Mutations in an antibody Fv modelled against a polyhydroxyalkanoic acid system protein

A surface crowded with both acidic and basic side chains poses an awkward chemical problem: a binder must cover the nonpolar patches among them without leaving charged groups stripped of water and unpaired. The site considered here is such a surface, formed mostly by helices and partly by a strand and a loop. It belongs to a polyhydroxyalkanoic acid system protein from Gammaproteobacteria, of which the sequence may represent one domain. All structures and effects on binding described here are computed by a structure prediction model, and none is measured in the laboratory.

Target sequence: MSSLCIKRQHTMAPDKLKSEVEALADKLVDKFGGSYQWEGDKIRYAYSGGVKASVACTPKDVQVDVELGMMMSMLKGKIKSEVEGYLDKHIT

Starting antibody Fv: VH: EVKLVESGGGLGQPGGSLRLSCATSGFDSNDYSFNWARQPPGKALEWLGFIRPPLGGDTTEYSASVKGRFTISRDNSQGILYLQMNTLRAEDSATYYCARLYERRLDYWGQGTSVTVSS VL: DVLMTQTPLSLPVSLGDQASISCRFSQSLLDSNGNINLEWYLQKSGQSPKLLIYKVSNRASGVPDRFSGSGSGTDFTLKISRVEAEDLGVYYCFQQLGNRYTFGGGTKLEIK

Computed backbone of the complex, before any changes:
Amino acid sequence: MSSLCIKRQHTMAPDKLKSEVEALADKLVDKFGGSYQWEGDKIRYAYSGGVKASVACTPKDVQVDVELGMMMSMLKGKIKSEVEGYLDKHIT
Amino acid sequence: EVKLVESGGGLGQPGGSLRLSCATSGFDSNDYSFNWARQPPGKALEWLGFIRPPLGGDTTEYSASVKGRFTISRDNSQGILYLQMNTLRAEDSATYYCARLYERRLDYWGQGTSVTVSS
Amino acid sequence: DVLMTQTPLSLPVSLGDQASISCRFSQSLLDSNGNINLEWYLQKSGQSPKLLIYKVSNRASGVPDRFSGSGSGTDFTLKISRVEAEDLGVYYCFQQLGNRYTFGGGTKLEIK
């Protein structure tokens, strides 16, 4: 088991931020399958093969938490890089 | 530029096999899922299946119409997708397309490769 | 599998007419997340399909605003407010519920 926590500040309108966060969740579904759902201002994503993530949106920041199962832990670095790359490109 | 090119089409025999290829260029194919679809002459598009990227385990899903006969695979070092077509039938005659999946949509398609299965 | 019916199969129009194309499904396309992944594609003669609309109502880049998508649950509609010559071809809806996807049967938009 391993985990990631990635946080970024932003100045985005709520609708814009939620759109970008949902696009990130769509990319996770494209890559792994699984599903996600909104719970208020947070997306929860789960894939039974060993990926769980949440993306919490506040007026000032966005936080991505990822939990990886044993088989997925060896991909931690690549998953971290993809999440950071997405956030750096799309969260302003 | 993003480009997908299908090849390997041609004449097949009923009960025989063909393997189609989809060469990708202009992007890192290892970041994407790919779908296969076909279109018989003068008929509608039919979805066949998809393959997930290596991070997703190269896992596949298939339409009921081809499951058990067709296999989708990928050579991740070369960026080539494959459609292995076994136990060919006359109704498999069609133009075959590969398409890239991006944020739940098929944003780039190849030009297609034609397959004819005749007795 | 999700069953679907796309209507009409052929839609003859005059240039400047409004056109309306429908897709109806045997079950709701609403996933557990409240999302609907329903798309519209146009295939012109001799070409590969091209994306017009995604997630029911969002126009893809470069698609004119005379194209609009709507619907919910089981019933979805593509409208073209004023048909132009470049709009002629075959339109397909496409759904992505679960792990088995479906194209509609197609609607040929053609001149009367």

Residues are numbered sequentially along each chain, not by a standard antibody scheme. In the starting model, heavy-chain CDR-H1 and CDR-H3 converge on target D30, with CDR-H3 extending along the same helix to A23. CDR-H2 covers target K31 and F32 and reaches L75, K78 and I79. The light chain meets target D26 and the strand residues Y36 and Q37. Each mutant is made from, and compared with, the best design so far.

1. Heavy-chain R104→K, in CDR-H3, is predicted to impair binding. The arginine lies against target D26 and V29 and holds D30 through both a salt bridge and a backbone hydrogen bond. With lysine, the model cannot place the antibody reliably, so the new contacts are unknown. Positive charge alone is evidently insufficient, perhaps because a terminal amine cannot reproduce the hydrogen-bonding geometry of a flat guanidinium group.

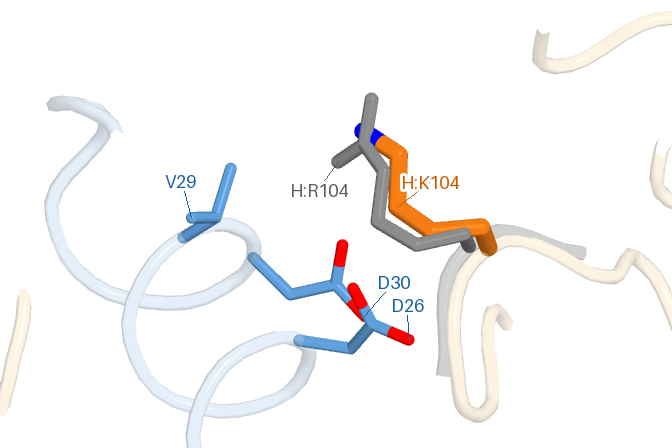
Heavy-chain R104→K near target D26, V29 and D30, with the old side chain in gray, the new one in orange and target residues in blue. These views use one predicted model apiece and draw its polar contacts as dashes; some don't hold up in repeat predictions, and the text doesn't count them.

2. Heavy-chain Y102→L, also in CDR-H3, leaves predicted binding essentially unchanged. Tyrosine only grazes target K27 and D30, and leucine does the same. The aromatic ring and its hydroxyl therefore seem to contribute little at this peripheral position. The starting design is retained.

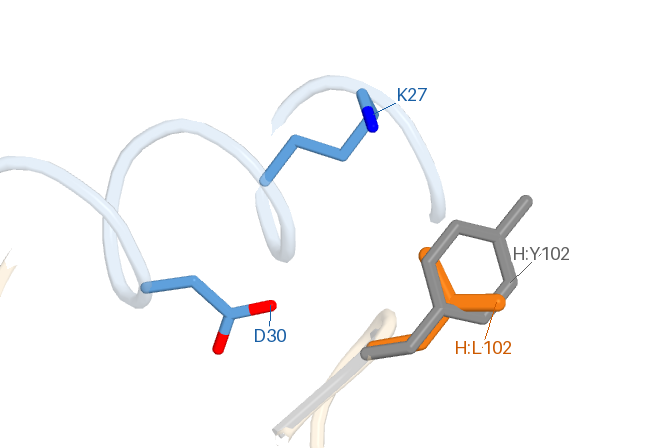
Heavy-chain Y102→L beside target K27 and D30.

3. Light-chain N35→D, in CDR-L1, is predicted to destabilize the complex. The asparagine makes only glancing contact with target E22 and Y36, yet the aspartate mutant yields no dependable binding arrangement. One plausible cause is that a negative charge is placed near target E22. The mutation also removes a side-chain hydrogen-bond donor while keeping nearly the same shape.

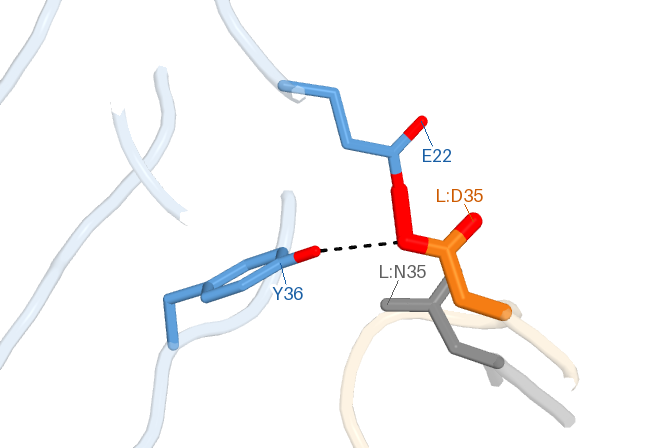
Light-chain N35→D with target E22 and Y36.

4. Heavy-chain E103→L, in CDR-H3, is predicted to boost binding greatly. Glutamate rests against target A23 and forms a backbone hydrogen bond to D30. Leucine preserves both interactions and also fits against target D26 and K27. The likely benefit is twofold: a carboxylate is removed from the neighbourhood of acidic residues, and a branched hydrocarbon covers the alanine and the carbon stems of the charged side chains. This mutant becomes the best design so far.

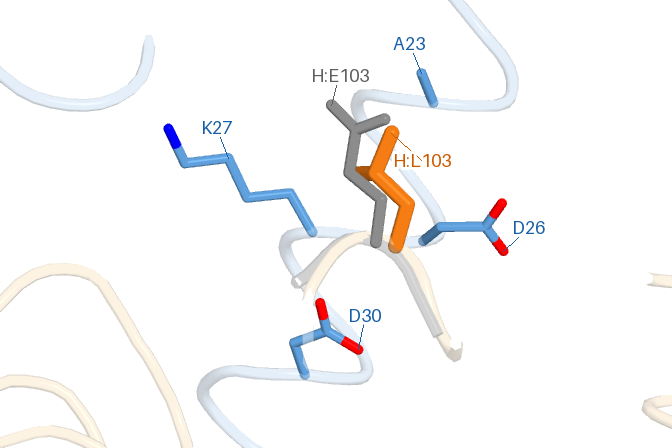
Heavy-chain E103→L alongside target A23, D26, K27 and D30.

5. Heavy-chain S33→P, in CDR-H1, is predicted to improve binding. Serine hydrogen-bonds to the backbone of target D30, whereas proline gives up that bond and sits snugly against the same residue. Nearby, heavy-chain D31 gains a salt bridge with target K31. A small nonpolar residue may suit this spot better than a hydroxyl and let the loop settle into a position that pairs those charges. The mutation is carried forward together with E103→L.

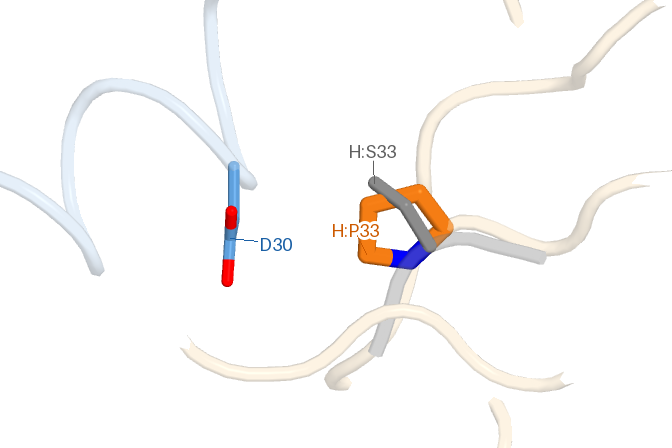
Heavy-chain S33→P next to target D30.

6. For heavy-chain R52→H, in CDR-H2, the prediction is that binding is sharply diminished. Arginine lies against target F32, but the shorter histidine meets G33 instead. Heavy-chain G56 gains a backbone-to-backbone hydrogen bond with target K31. However, heavy-chain D31 loses its backbone bond to that lysine, heavy-chain L55 loses target I79, and heavy-chain R104 loses target V29. Losses spread over all the heavy-chain CDRs suggest that the arginine helps seat the whole chain.

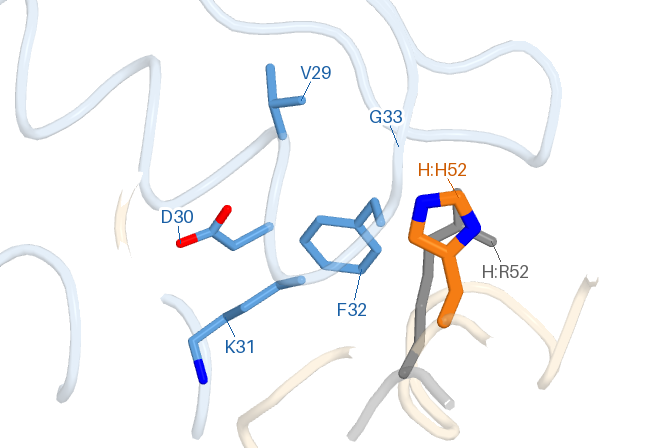
Heavy-chain R52→H amid target V29, D30, K31, F32 and G33.

7. Heavy-chain R104→Q is predicted to stabilize the complex. Glutamine keeps the arginine's contacts with target D26 and V29 and its backbone hydrogen bond to D30, and replaces the salt bridge to D30 with a neutral hydrogen bond. A charge is thus unnecessary here. Given the earlier lysine result, a flat hydrogen-bond donor may be what matters, and an amide probably costs less to remove from water than a guanidinium. The best design so far now carries heavy-chain S33→P/E103→L/R104→Q.

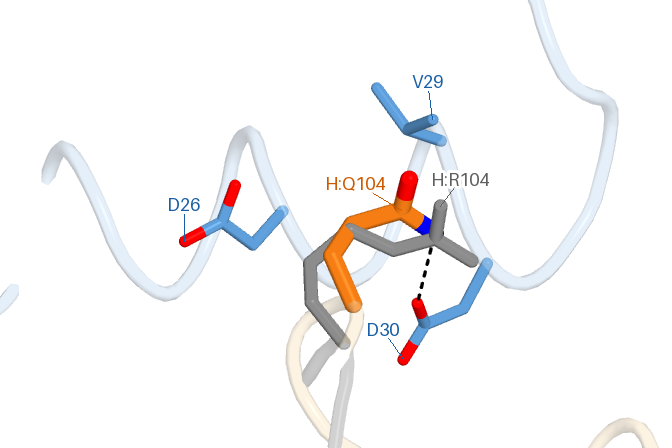
Heavy-chain R104→Q facing target D26, V29 and D30.

8. Heavy-chain Q104→I is predicted to impair binding severely. Isoleucine still touches target D26 and V29, and the backbone hydrogen bond to D30 persists, but the side-chain hydrogen bond disappears. The aspartate is probably left covered by a group that cannot satisfy it, and branching close to the backbone may add strain. Glutamine is kept.

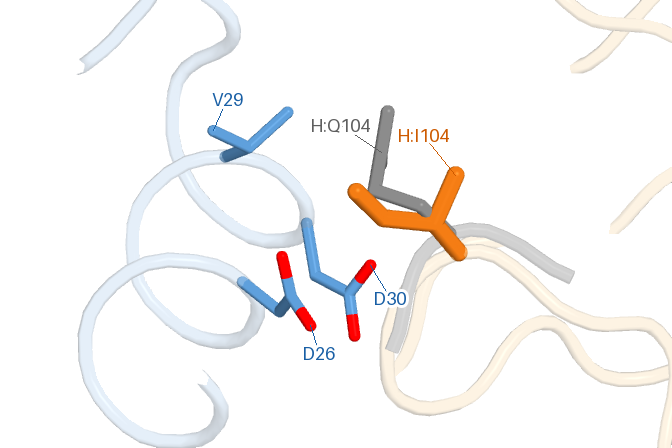
Heavy-chain Q104→I with target D26, V29 and D30.

9. Light-chain K55→R, in CDR-L2, is predicted to diminish binding. In the best design so far, the lysine forms salt bridges with target E22 and D26 and a hydrogen bond with Y36. Arginine retains only the bridge to D26, and light-chain N35 loses a hydrogen bond that it now makes to the backbone of target Y36. The compact lysine amine appears to fit among these acceptors in a way that the broader guanidinium cannot.

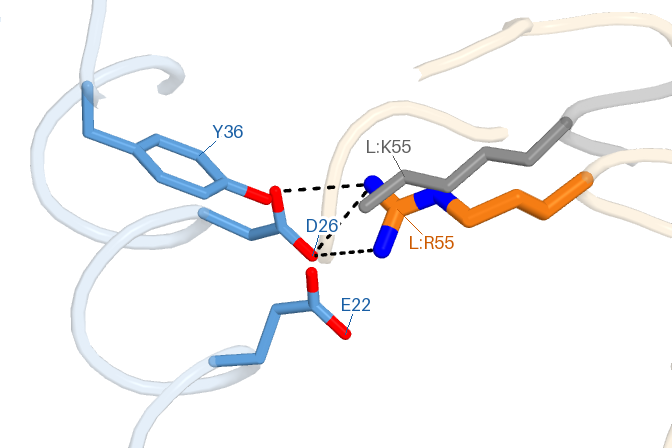
Light-chain K55→R near target E22, D26 and Y36.

10. Heavy-chain P53→S, in CDR-H2, is predicted to destabilize the complex markedly. Proline nestles against target K31. Serine instead hydrogen-bonds to the backbone of that residue, and heavy-chain G56 gains a backbone bond there as well. In exchange, heavy-chain D31 loses its backbone bond to target K31, and heavy-chain R52 leaves target F32. The proline ring probably maintains a loop shape that is worth more than the new polar contacts.

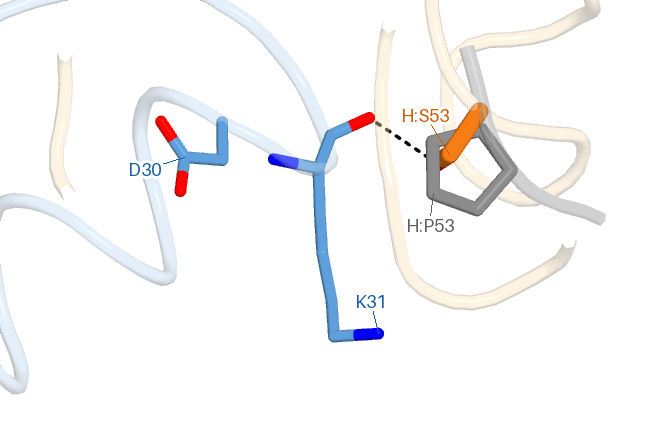
Heavy-chain P53→S beside target D30 and K31.

11. With heavy-chain R52→K, binding is predicted to be impaired. Lysine preserves the contact with target F32 and even adds a hydrogen bond to its backbone, so no lost contact accounts for the result. The flat end of arginine may simply complement this surface better, although the lysine mutant suffers less than the histidine one.

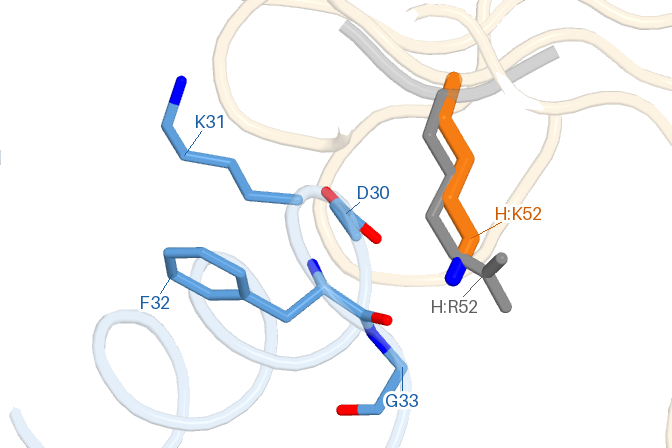
Heavy-chain R52→K among target D30, K31, F32 and G33.

12. Heavy-chain L103→Q is predicted to diminish binding. Glutamine keeps the contact with target A23 and the backbone hydrogen bond to D30, but no longer covers D26 or K27. This is the same contact pattern as that of the original glutamate. Since glutamine is neutral, the advantage of leucine appears to involve nonpolar coverage as well as any benefit from removing a charge.

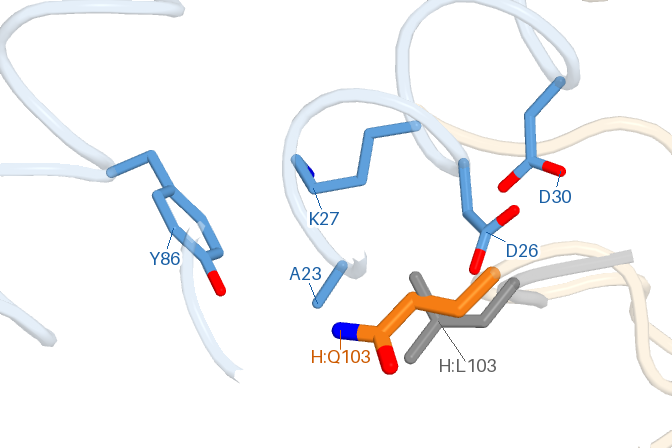
Heavy-chain L103→Q with target A23, D26, K27, D30 and Y86.

13. Heavy-chain L103→M is predicted to destabilize the complex. Methionine retains target A23, K27 and the backbone hydrogen bond to D30, but loses D26. Heavy-chain Y102 comes into closer contact with target K27, without making up the difference. Hydrophobicity alone seems inadequate: of the side chains tried here, only the branched leucine spans target A23, D26 and K27 together, and it remains in place.

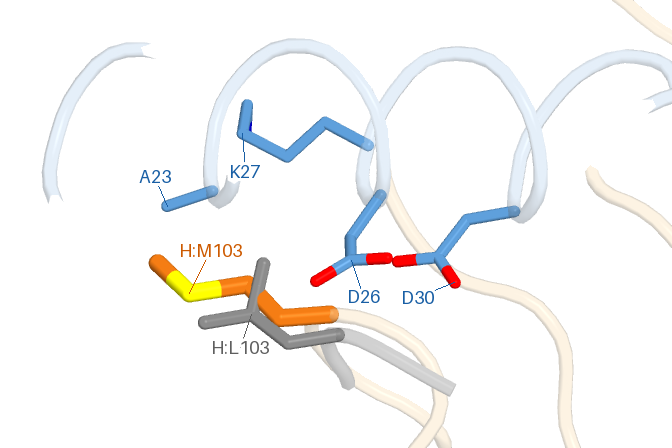
Heavy-chain L103→M against target A23, D26, K27 and D30.

14. Heavy-chain L101→Y, in CDR-H3, is predicted to impair binding substantially. At this stage the leucine only brushes target D30. Tyrosine makes no consistent contact with the target, and the antibody shifts on its surface. The larger ring may disturb the shape of the loop, so a position with little direct contact can still matter to the fit.

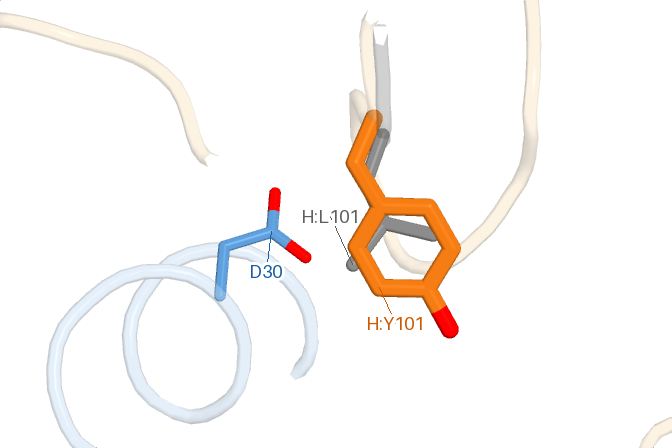
Heavy-chain L101→Y near target D30.

15. A large drop in binding is predicted for heavy-chain G56→E, in CDR-H2. Glycine passes lightly over target K31 and F32, while the glutamate mutant has no trustworthy placement from which to read contacts. There may be no room for a side chain, or the loop may require backbone angles that glycine adopts most easily. The nearby target lysine evidently does not make an acid welcome.

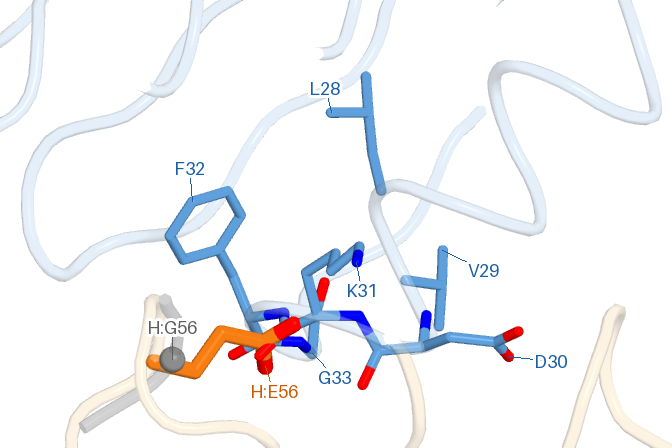
Heavy-chain G56→E, with the mutant laid onto the earlier design's pose, near target L28 through G33.

16. Heavy-chain R52→Y is predicted to destabilize the complex considerably. Whereas arginine rests on target F32, tyrosine spreads across D30, K31, F32 and G33. The broader contact does not explain the loss. Taken with histidine and lysine, the result suggests that this position prefers a long, flexible, basic side chain and accommodates a rigid ring poorly.

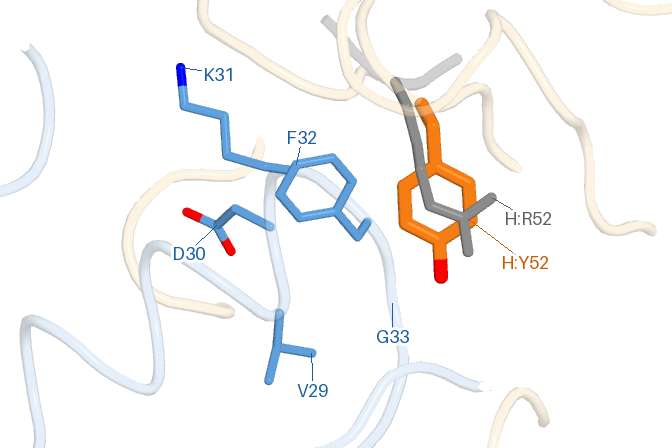
Heavy-chain R52→Y amid target V29, D30, K31, F32 and G33.

17. Heavy-chain L55→Y, in CDR-H2, is predicted to impair binding. Leucine occupies a patch formed by target F32, L75 and I79 and flanked by K31 and K78. Tyrosine loses I79 but keeps the others and hydrogen-bonds to K78, which also gains a salt bridge with heavy-chain D31. Meanwhile, heavy-chain D31 loses its backbone bond to target K31, and heavy-chain R52 loses target F32. The ring appears to fit the patch less well and to displace its neighbours.

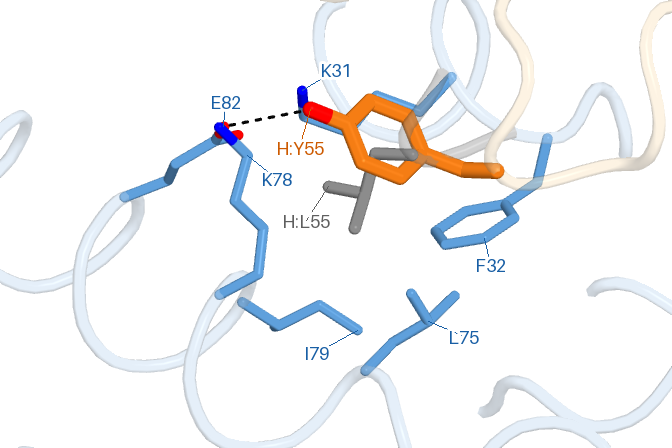
Heavy-chain L55→Y with target K31, F32, L75, K78, I79 and E82.

18. Heavy-chain P33→A has no appreciable predicted effect on binding. Alanine makes lighter contact with target D30 than proline does, at little apparent cost. The earlier gain over serine may therefore owe more to a small nonpolar side chain than to the rigidity of proline. Proline is retained.

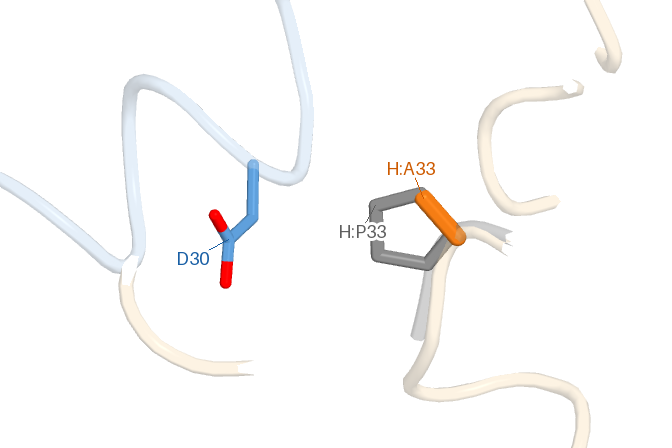
Heavy-chain P33→A next to target D30.

The best design overall carries heavy-chain S33→P/E103→L/R104→Q and an unchanged light chain. It is predicted to bind far better than the starting design, and its interface is modelled with confidence.

Final antibody Fv: VH: EVKLVESGGGLGQPGGSLRLSCATSGFDSNDYPFNWARQPPGKALEWLGFIRPPLGGDTTEYSASVKGRFTISRDNSQGILYLQMNTLRAEDSATYYCARLYLQRLDYWGQGTSVTVSS VL: DVLMTQTPLSLPVSLGDQASISCRFSQSLLDSNGNINLEWYLQKSGQSPKLLIYKVSNRASGVPDRFSGSGSGTDFTLKISRVEAEDLGVYYCFQQLGNRYTFGGGTKLEIK

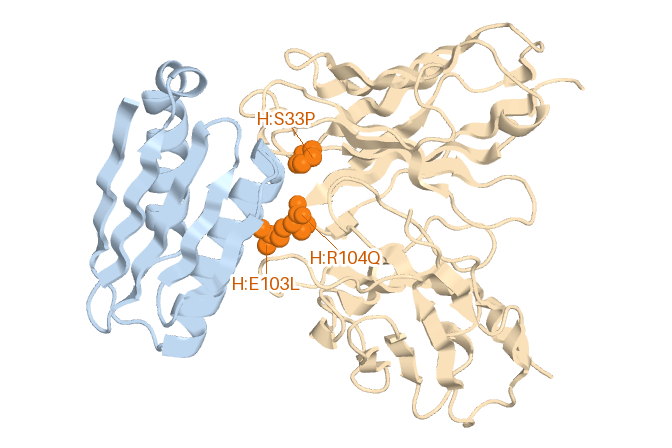
The whole final complex, with the target in pale blue, the antibody in pale orange and the side chains that differ from the start as orange spheres.

The predictions favor a binder that satisfies target D30 with hydrogen bonds while covering the carbon-rich surface around it. In CDR-H3, this means leucine at heavy-chain 103, across target A23, D26 and K27, and glutamine at heavy-chain 104, whose amide engages D30. Heavy-chain 33 suits a small nonpolar residue, proline or alanine, beside the D31 that pairs with target K31. CDR-H2 does best with heavy-chain R52 against target F32, P53 against K31, L55 in the patch at F32, L75 and I79, and glycine at 56. In the light chain, K55 bridges target E22 and D26, while N33 and N35 contact the strand from S35 to Q37.

The models disfavor acids at heavy-chain 56 and 103 or light-chain 35, aromatic rings at heavy-chain 52, 55 and 101, and a purely hydrophobic side chain at heavy-chain 104. They also disfavor exchanging lysine and arginine at heavy-chain 52 and 104 or light-chain 55, and gaining hydrogen bonds in CDR-H2 at the expense of its close fit.